Mutating a nanobody against a molybdopterin synthase sulfur carrier subunit

The nanobody covers a surface built mainly from β-strands and adjoining loops on the sulfur carrier subunit of molybdopterin synthase from a Rhodospirillaceae bacterium. Nonpolar side chains and exposed backbone lie there among polar and charged groups.

Target sequence: MIKPKVRVVLANSLSRQYTGGKTDFEIEATRVRDILKALQGMFPGIREHLEEETAVSIDGMIYDDAYLQEVTASAEVFFIPKLDAG

Starting nanobody: QVQLVESGGGLVQAGGSLTLSCVASGRTSSIILMGWFRQAPGKEREFVAAISLISGRANYADSVKGRFTISRDDAKNTVYLQMNSLKPEETAVYYCAALSLDGDRVSRGGYHYWGQGTQVTVSS

Computed backbone of the complex, before any changes:
Amino acid sequence: MIKPKVRVVLANSLSRQYTGGKTDFEIEATRVRDILKALQGMFPGIREHLEEETAVSIDGMIYDDAYLQEVTASAEVFFIPKLDAG
Amino acid sequence: QVQLVESGGGLVQAGGSLTLSCVASGRTSSIILMGWFRQAPGKEREFVAAISLISGRANYADSVKGRFTISRDDAKNTVYLQMNSLKPEETAVYYCAALSLDGDRVSRGGYHYWGQGTQVTVSS
């Protein structure tokens, strides 16, 4: 099955820390976990940070725990650092 | 660093229409997403609609699809919410919100910047 391609965007602080400044990615995925796996393969260490320290926007809706959340073709997925204490 | 100002709220009869506006000012160049949320008394703030400033793609909560339209005017740093066929249960304070690539930490709700809100009251 061909997975849809989704647009993935990292907040600038994440891209500076892990990707050398690249913020935009096109990734084949049906769930956020597929995105995390692909990013980890490209940038070791990023997956744990994304899982623990970020919230995820999928088409404008914000998810604090998005691991199994589905994504569709042409979805825009943003990873955003979140506050530690509420 | 970014200020959002909503306008266009008011009193309208059920079945009526309103257009909300949200003007962004300040350091707006890195804003990538703008959206609308609403909060009725005693309820949690809920997502209504958002538009990507990268692609122009709009997304809506299921409860408003087909009745609400979000749009943008990049020259004015303004996002609009056209609300048609309004129902009494849509009475709420409507908040504009924005997400920035340069925002390092989000407050509650996941967006970096929030307006003060505009009241929409739909009478039966």

Numbering runs sequentially along each chain and follows no antibody scheme. At the start, the binder's CDR1 rests on target F78 and G60, while CDR2 touches target R7 and hydrogen-bonds to E76 and S74. CDR3 reaches from target V9 and N12 to I62 and the stretch from I80 onward. All structures and binding effects here are model predictions, not experimental findings. Every mutation is in the binder, and each variant is made from and compared with the best design so far, called the incumbent.

D104N, in CDR3, seems not to matter for predicted binding. The aspartate only grazes target P81, and the asparagine makes similarly faint contact with S13, P81 and K82. Binder V106 loses its packing on target K82. The charge at this peripheral position appears dispensable, and the starting design remains the incumbent.

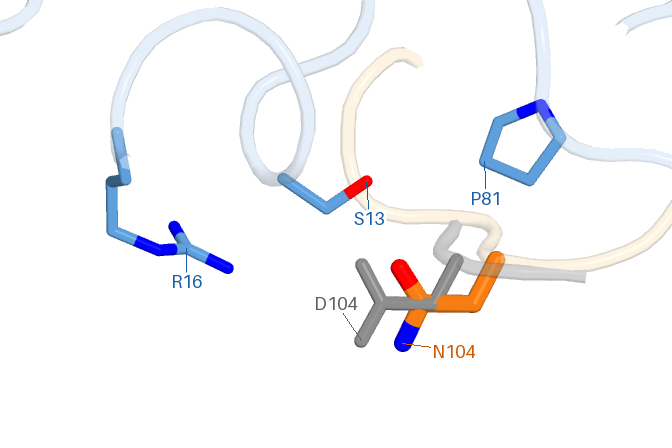
D104N near target S13, R16 and P81, with the old side chain in gray, the new one in orange and target residues in blue. Only one of the repeated predictions is pictured each time, with dashes for its possible hydrogen bonds; a bond that most other predictions lack is treated as absent in the text.

Upon R57D/L101F, the complex is predicted to form less readily. In CDR2, the arginine packs on target S74 and hydrogen-bonds to its backbone, whereas the short aspartate hardly reaches it. In CDR3, the leucine packs on target V9 and shares a backbone hydrogen bond with N12. Phenylalanine spreads over V9, L10, A11, F78 and I80 but lacks that bond. Binder D102, I54 and V106 also lose their contacts with target N12, R7 and K82, respectively. Wider nonpolar contact does not rescue the pair, although neither mutation can be blamed alone.

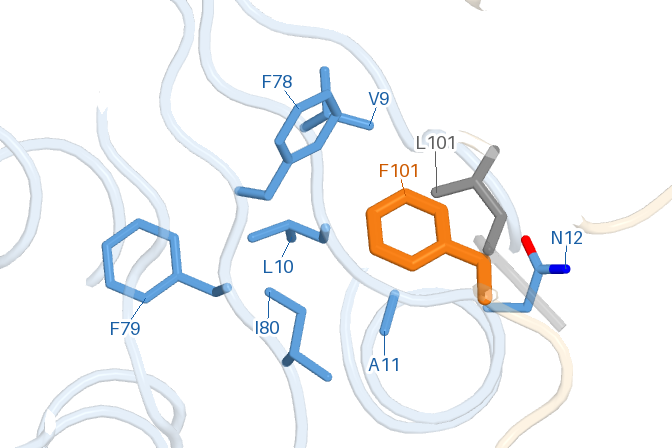
L101F among target V9, L10, A11, N12, F78 and I80.

With D102L in place, the binder is predicted to underperform the incumbent. This CDR3 aspartate hydrogen-bonds to target N12, while leucine merely packs against it. A bulky nonpolar group is probably a poor neighbor for the polar amide.

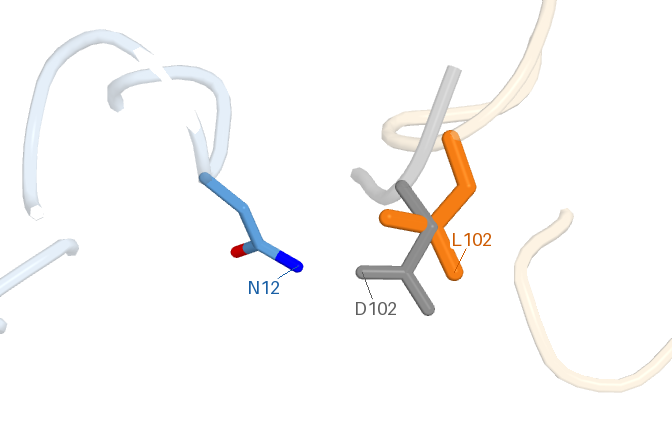
D102L beside target N12.

The S107R variant's modelled binding outperforms that of the incumbent. The CDR3 serine scarcely touches target L83, but arginine packs against it. Arginine carries a long hydrocarbon stem beneath its charged tip, and this stem plausibly covers the leucine while the charge stays in water. S107R is carried forward in the new incumbent.

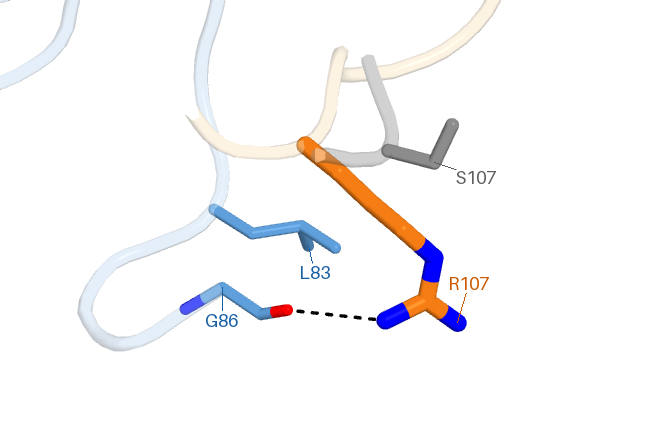
S107R beside target L83 and G86.

L101E seems to hurt predicted binding severely. With the leucine that packs on target V9 replaced, the model finds no reliable arrangement of the complex. The likely difficulty is that a carboxylate would have to shed water to sit against a nonpolar patch.

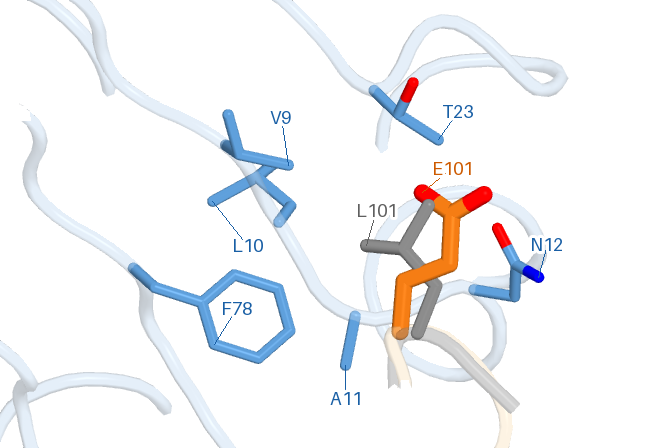
L101E laid onto the earlier design's pose, near target V9, L10, A11, N12 and F78.

Upon Y111Q, the complex is expected to form far less readily. This CDR3 tyrosine hydrogen-bonds to the backbone of target G60 and packs on I62. Glutamine can also donate a hydrogen bond, but it has no ring to lay against the isoleucine. The variant cannot be placed on the target with confidence, so the reason remains an inference.

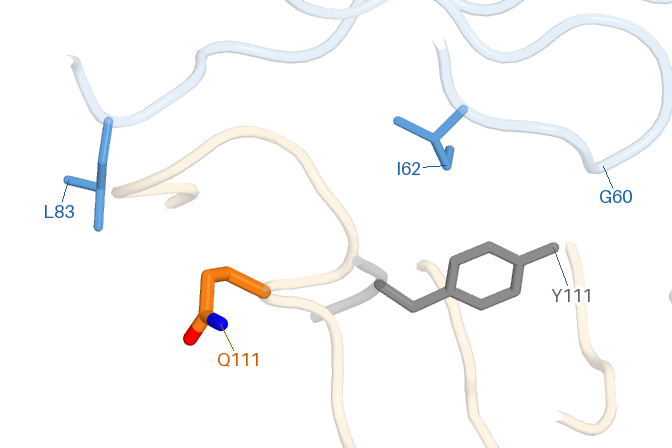
Y111Q laid onto the earlier design's pose, near target G60, I62 and L83.

With L101F/V106Y in place, the binder falls far short of the incumbent in the prediction. Phenylalanine again broadens the packing around target V9 without the backbone bond to N12. In the incumbent, V106 of CDR3 packs on target I80 and K82 and forms backbone hydrogen bonds with P81 and L83. Tyrosine keeps none of this and only brushes D84. Binder D102 also loses its bond to target N12, and binder R105 comes away from P81 and K82. The rings may be too large for the loop to seat, but their separate effects are unknown.

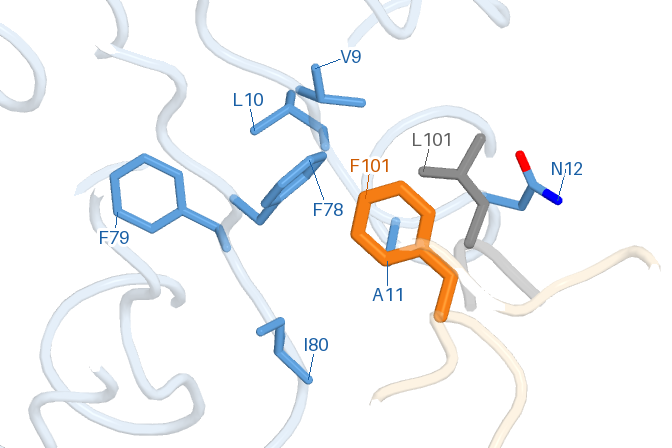
L101F, from the L101F/V106Y variant, among target V9, L10, A11, N12, F78 and I80.

The G109T variant's computed binding underperforms that of the incumbent. The CDR3 glycine lightly touches target I62 and D64, threonine brushes only I62, and binder R57 gains packing on target S74. These small changes do not explain the decline. The loop may need a backbone conformation that glycine adopts more easily.

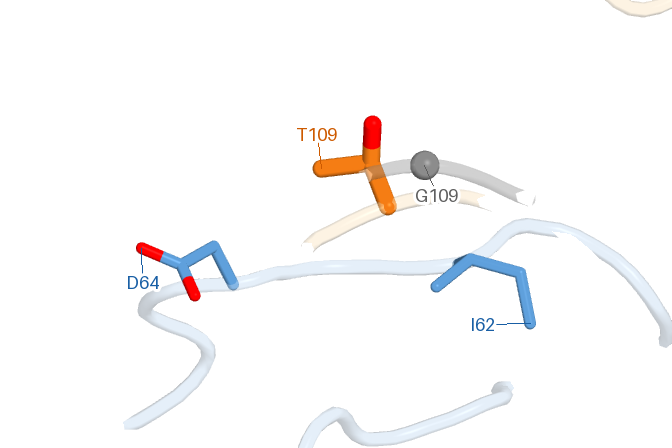
G109T near target I62 and D64.

D104W seems to hurt binding in the model. Tryptophan gives up the aspartate's faint touch on target P81 and finds no stable partner, although binder R57 again gains packing on target S74. The large ring adds nothing to the interface, but the contacts do not show why it does harm.

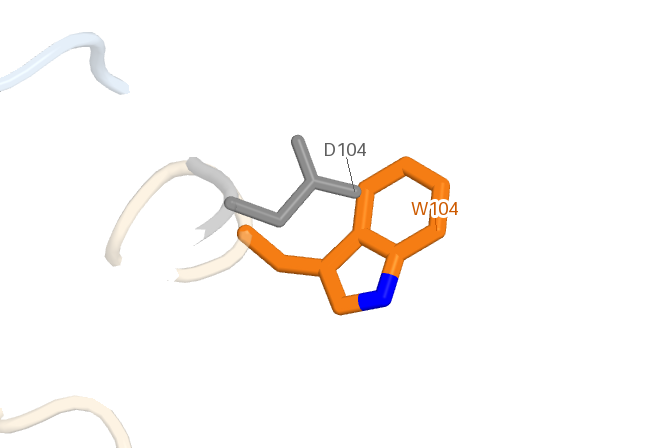
D104W, with no target residue close enough to be drawn.

Upon V106I, the complex is predicted to form more readily. Isoleucine preserves valine's backbone bonds to target P81 and L83 and its packing on I80, and in this model it packs on A55 in place of K82. Binder D102 also gains packing on target N12. Both valine and isoleucine are β-branched and suit an extended backbone, so the added methylene probably fills nonpolar space without disturbing the pairing of the chains. The incumbent now carries V106I/S107R.

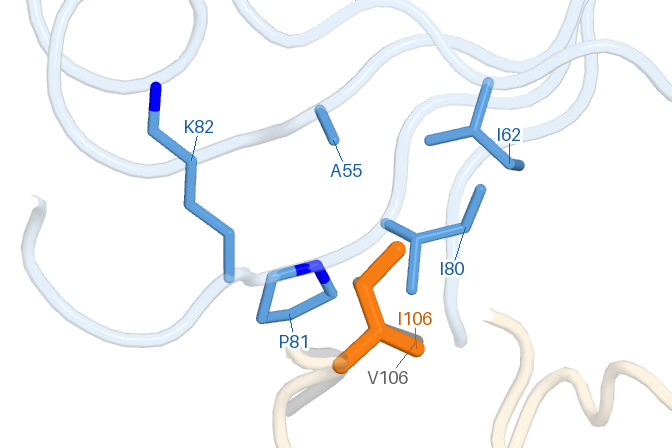
V106I among target A55, I62, I80, P81 and K82.

With R57K in place, the binder is expected to match the incumbent. By this stage, the arginine forms a salt bridge with target D59. Lysine keeps the bridge and adds a hydrogen bond to the backbone of target S74, with no clear benefit. Either long, positive side chain appears to serve, and arginine stays.

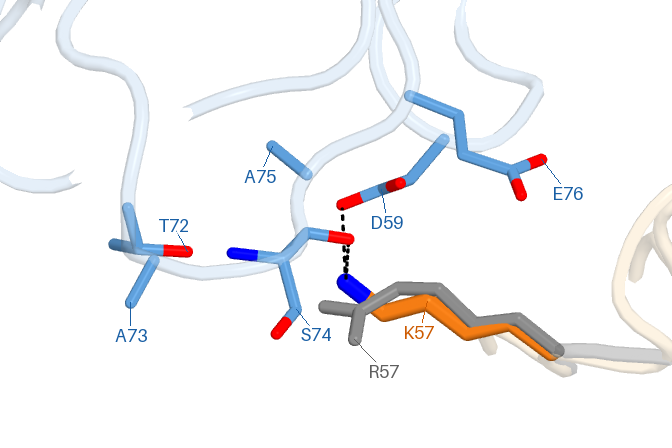
R57K near target D59, S74 and E76.

The L99F variant's predicted binding falls far below that of the incumbent. This CDR3 leucine packs on target I80, and with phenylalanine no dependable model of the complex emerges. Both residues are nonpolar, which suggests that the space cannot accept a larger, rigid ring.

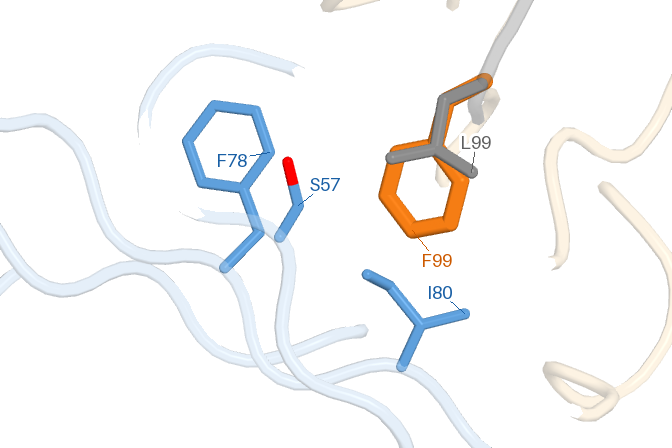
L99F laid onto the earlier design's pose, near target S57, F78 and I80.

L99V seems to hurt modelled binding. Valine still packs on target I80, but binder L101 loses its packing on target V9, and binder D102 its packing on N12. The shorter side chain may support the following stretch of loop less well. With larger and smaller replacements both faring worse, leucine looks closely fitted to this site.

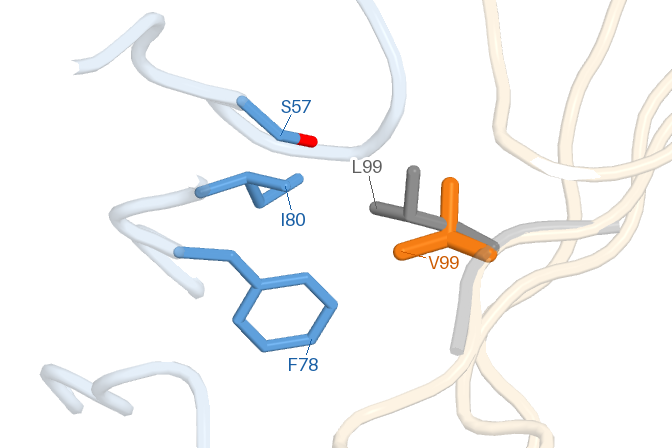
L99V near target S57, F78 and I80.

Upon R105I, the complex is predicted to form much less readily. Isoleucine packs on target P81, K82 and L83, just as the CDR3 arginine does. The losses lie elsewhere: binder R107 leaves target L83, and binder N59 loses a hydrogen bond to the backbone of target D59. Arginine may help position the loop, a reminder that a residue can keep its partners and still unsettle the interface.

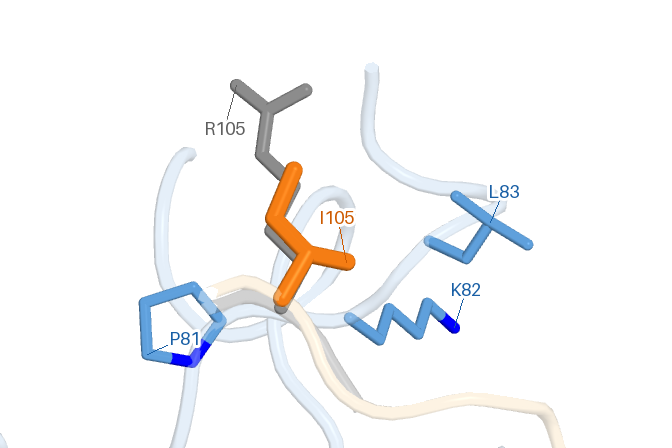
R105I beside target P81, K82 and L83.

With I32V/I54L in place, the binder outperforms the incumbent in the prediction. Position 32 in CDR1 packs on target F78 before and after, and position 54 in CDR2 stays on R7 and F78. Since the partners are unchanged, the gain may come from a better fit around the aromatic ring, and it cannot be assigned to either mutation. Both join V106I/S107R in the new incumbent.

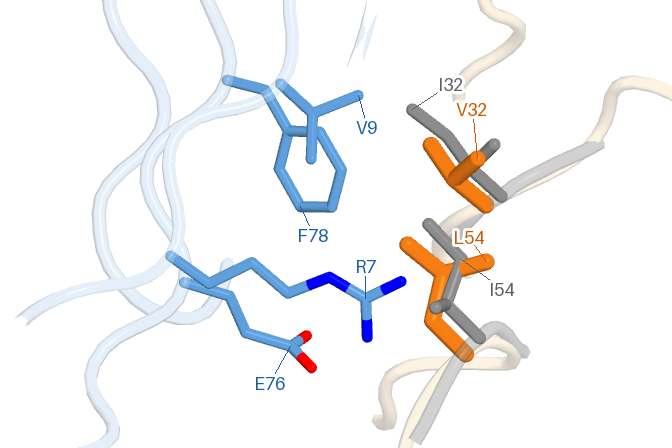
I32V/I54L near target R7, V9, E76 and F78.

The Y111G variant's computed binding is far poorer than that of the incumbent. The tyrosine's contacts with target G60 and I62 vanish, and the binder shifts so that the glycine makes a backbone hydrogen bond with P81. Binder L54 gains target V9, but binder R57 loses its salt bridge and R105 leaves target P81 and K82. The tyrosine thus appears to hold the whole binder in register.

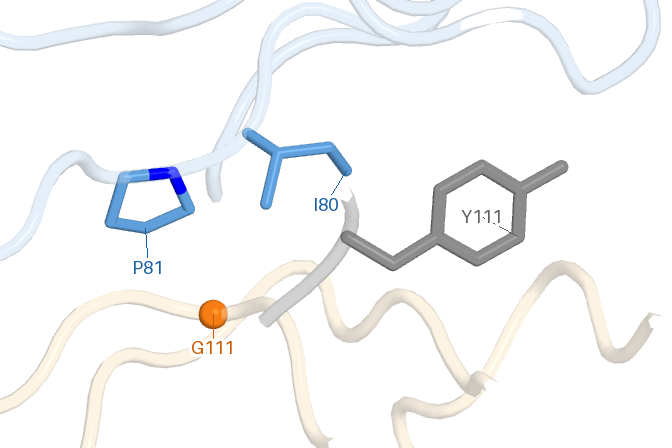
Y111G near target I80 and P81, with the old binder laid onto the new pose.

D102G seems not to matter for predicted binding. Glycine gives up both the hydrogen bond and the packing on target N12, retaining only slight contact. The bond is apparently dispensable in this incumbent, so the earlier penalty for leucine may owe more to its nonpolar bulk than to the missing bond. Aspartate is retained.

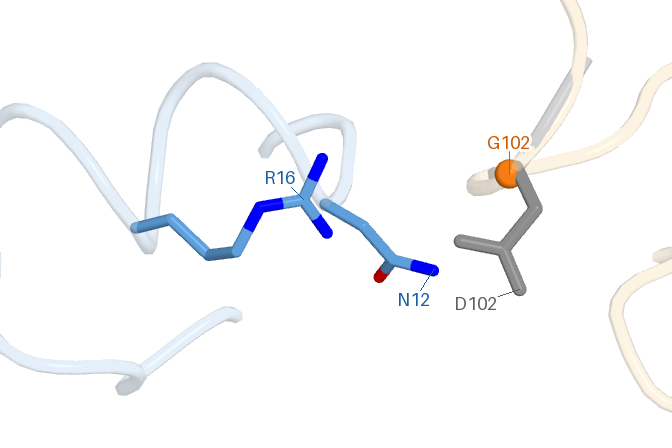
D102G near target N12 and R16.

Upon D104L, the complex is expected to form about as readily as before. Leucine grazes target P81 as aspartate does, and binder Y111 gains packing on target G60. The position appears to accept polar and nonpolar residues of moderate size, and the incumbent is unchanged.

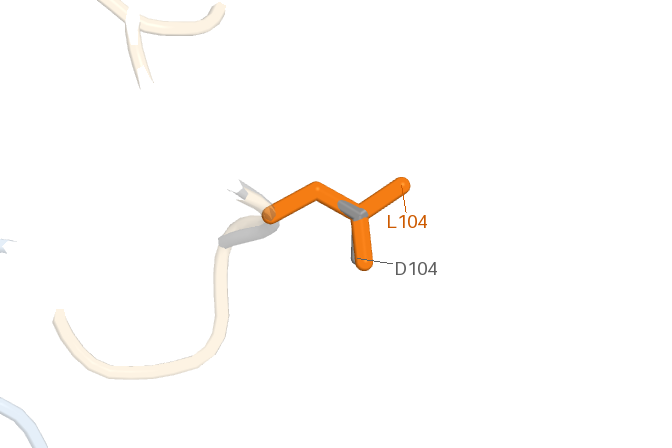
D104L, with no target residue close enough to be drawn.

With Y111K/H112F in place, the binder is predicted to underperform the incumbent by a wide margin. The tyrosine that engages target G60 and I62 is replaced along with a CDR3 histidine that only skims I80, and no trustworthy complex results. Loss of the tyrosine could be enough, given the other variants at 111, but the effect of H112F is not isolated.

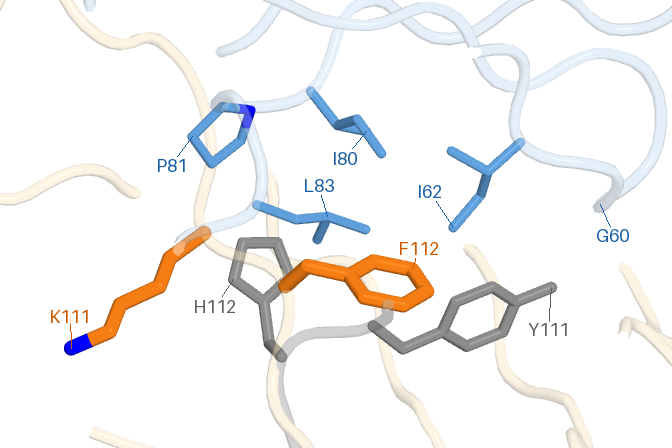
Y111K/H112F laid onto the earlier design's pose, near target G60, I62, I80, P81 and L83.

The best design overall carries I32V/I54L/V106I/S107R. Its interface is modelled with confidence, and its predicted binding is far better than that of the starting nanobody.

Final nanobody: QVQLVESGGGLVQAGGSLTLSCVASGRTSSIVLMGWFRQAPGKEREFVAAISLLSGRANYADSVKGRFTISRDDAKNTVYLQMNSLKPEETAVYYCAALSLDGDRIRRGGYHYWGQGTQVTVSS

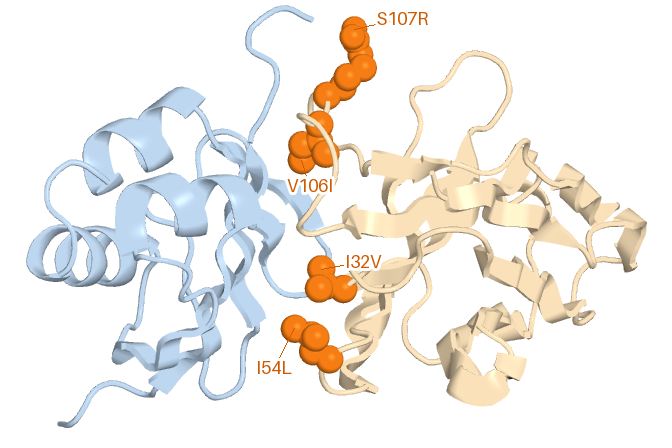
The whole final complex, with the target in pale blue, the binder in pale orange and side chains that differ from the start as orange spheres.

On this target, the predictions favor closely fitted aliphatic side chains over the nonpolar strand surface. Binder L99 covers target I80, L101 covers V9 and A11, and I106 lies against A55, I62, I80 and K82, while V32 and L54 together meet F78. Backbone hydrogen bonds tie binder 101 to target N12 and binder 106 to P81 and L83. Tyrosine is favored at 111, where it combines packing on target I62 with a bond to the G60 backbone.

Around this core, the predictions favor arginine at binder 105 and 107 along target P81 to L83, glycine at 109, and arginine or lysine at 57 opposite target D59. Binder S52 and S55 hydrogen-bond to target E76, though they are untested. Position 102 accepts aspartate or glycine, and 104 tolerates moderately sized residues. The changes to avoid are a negative charge at 101, a larger or smaller residue at 99, leucine at 102, tryptophan at 104, isoleucine at 105 and removal of Y111. Aromatic rings at 101 and 106 are also suspect, although they appear only in combined mutations.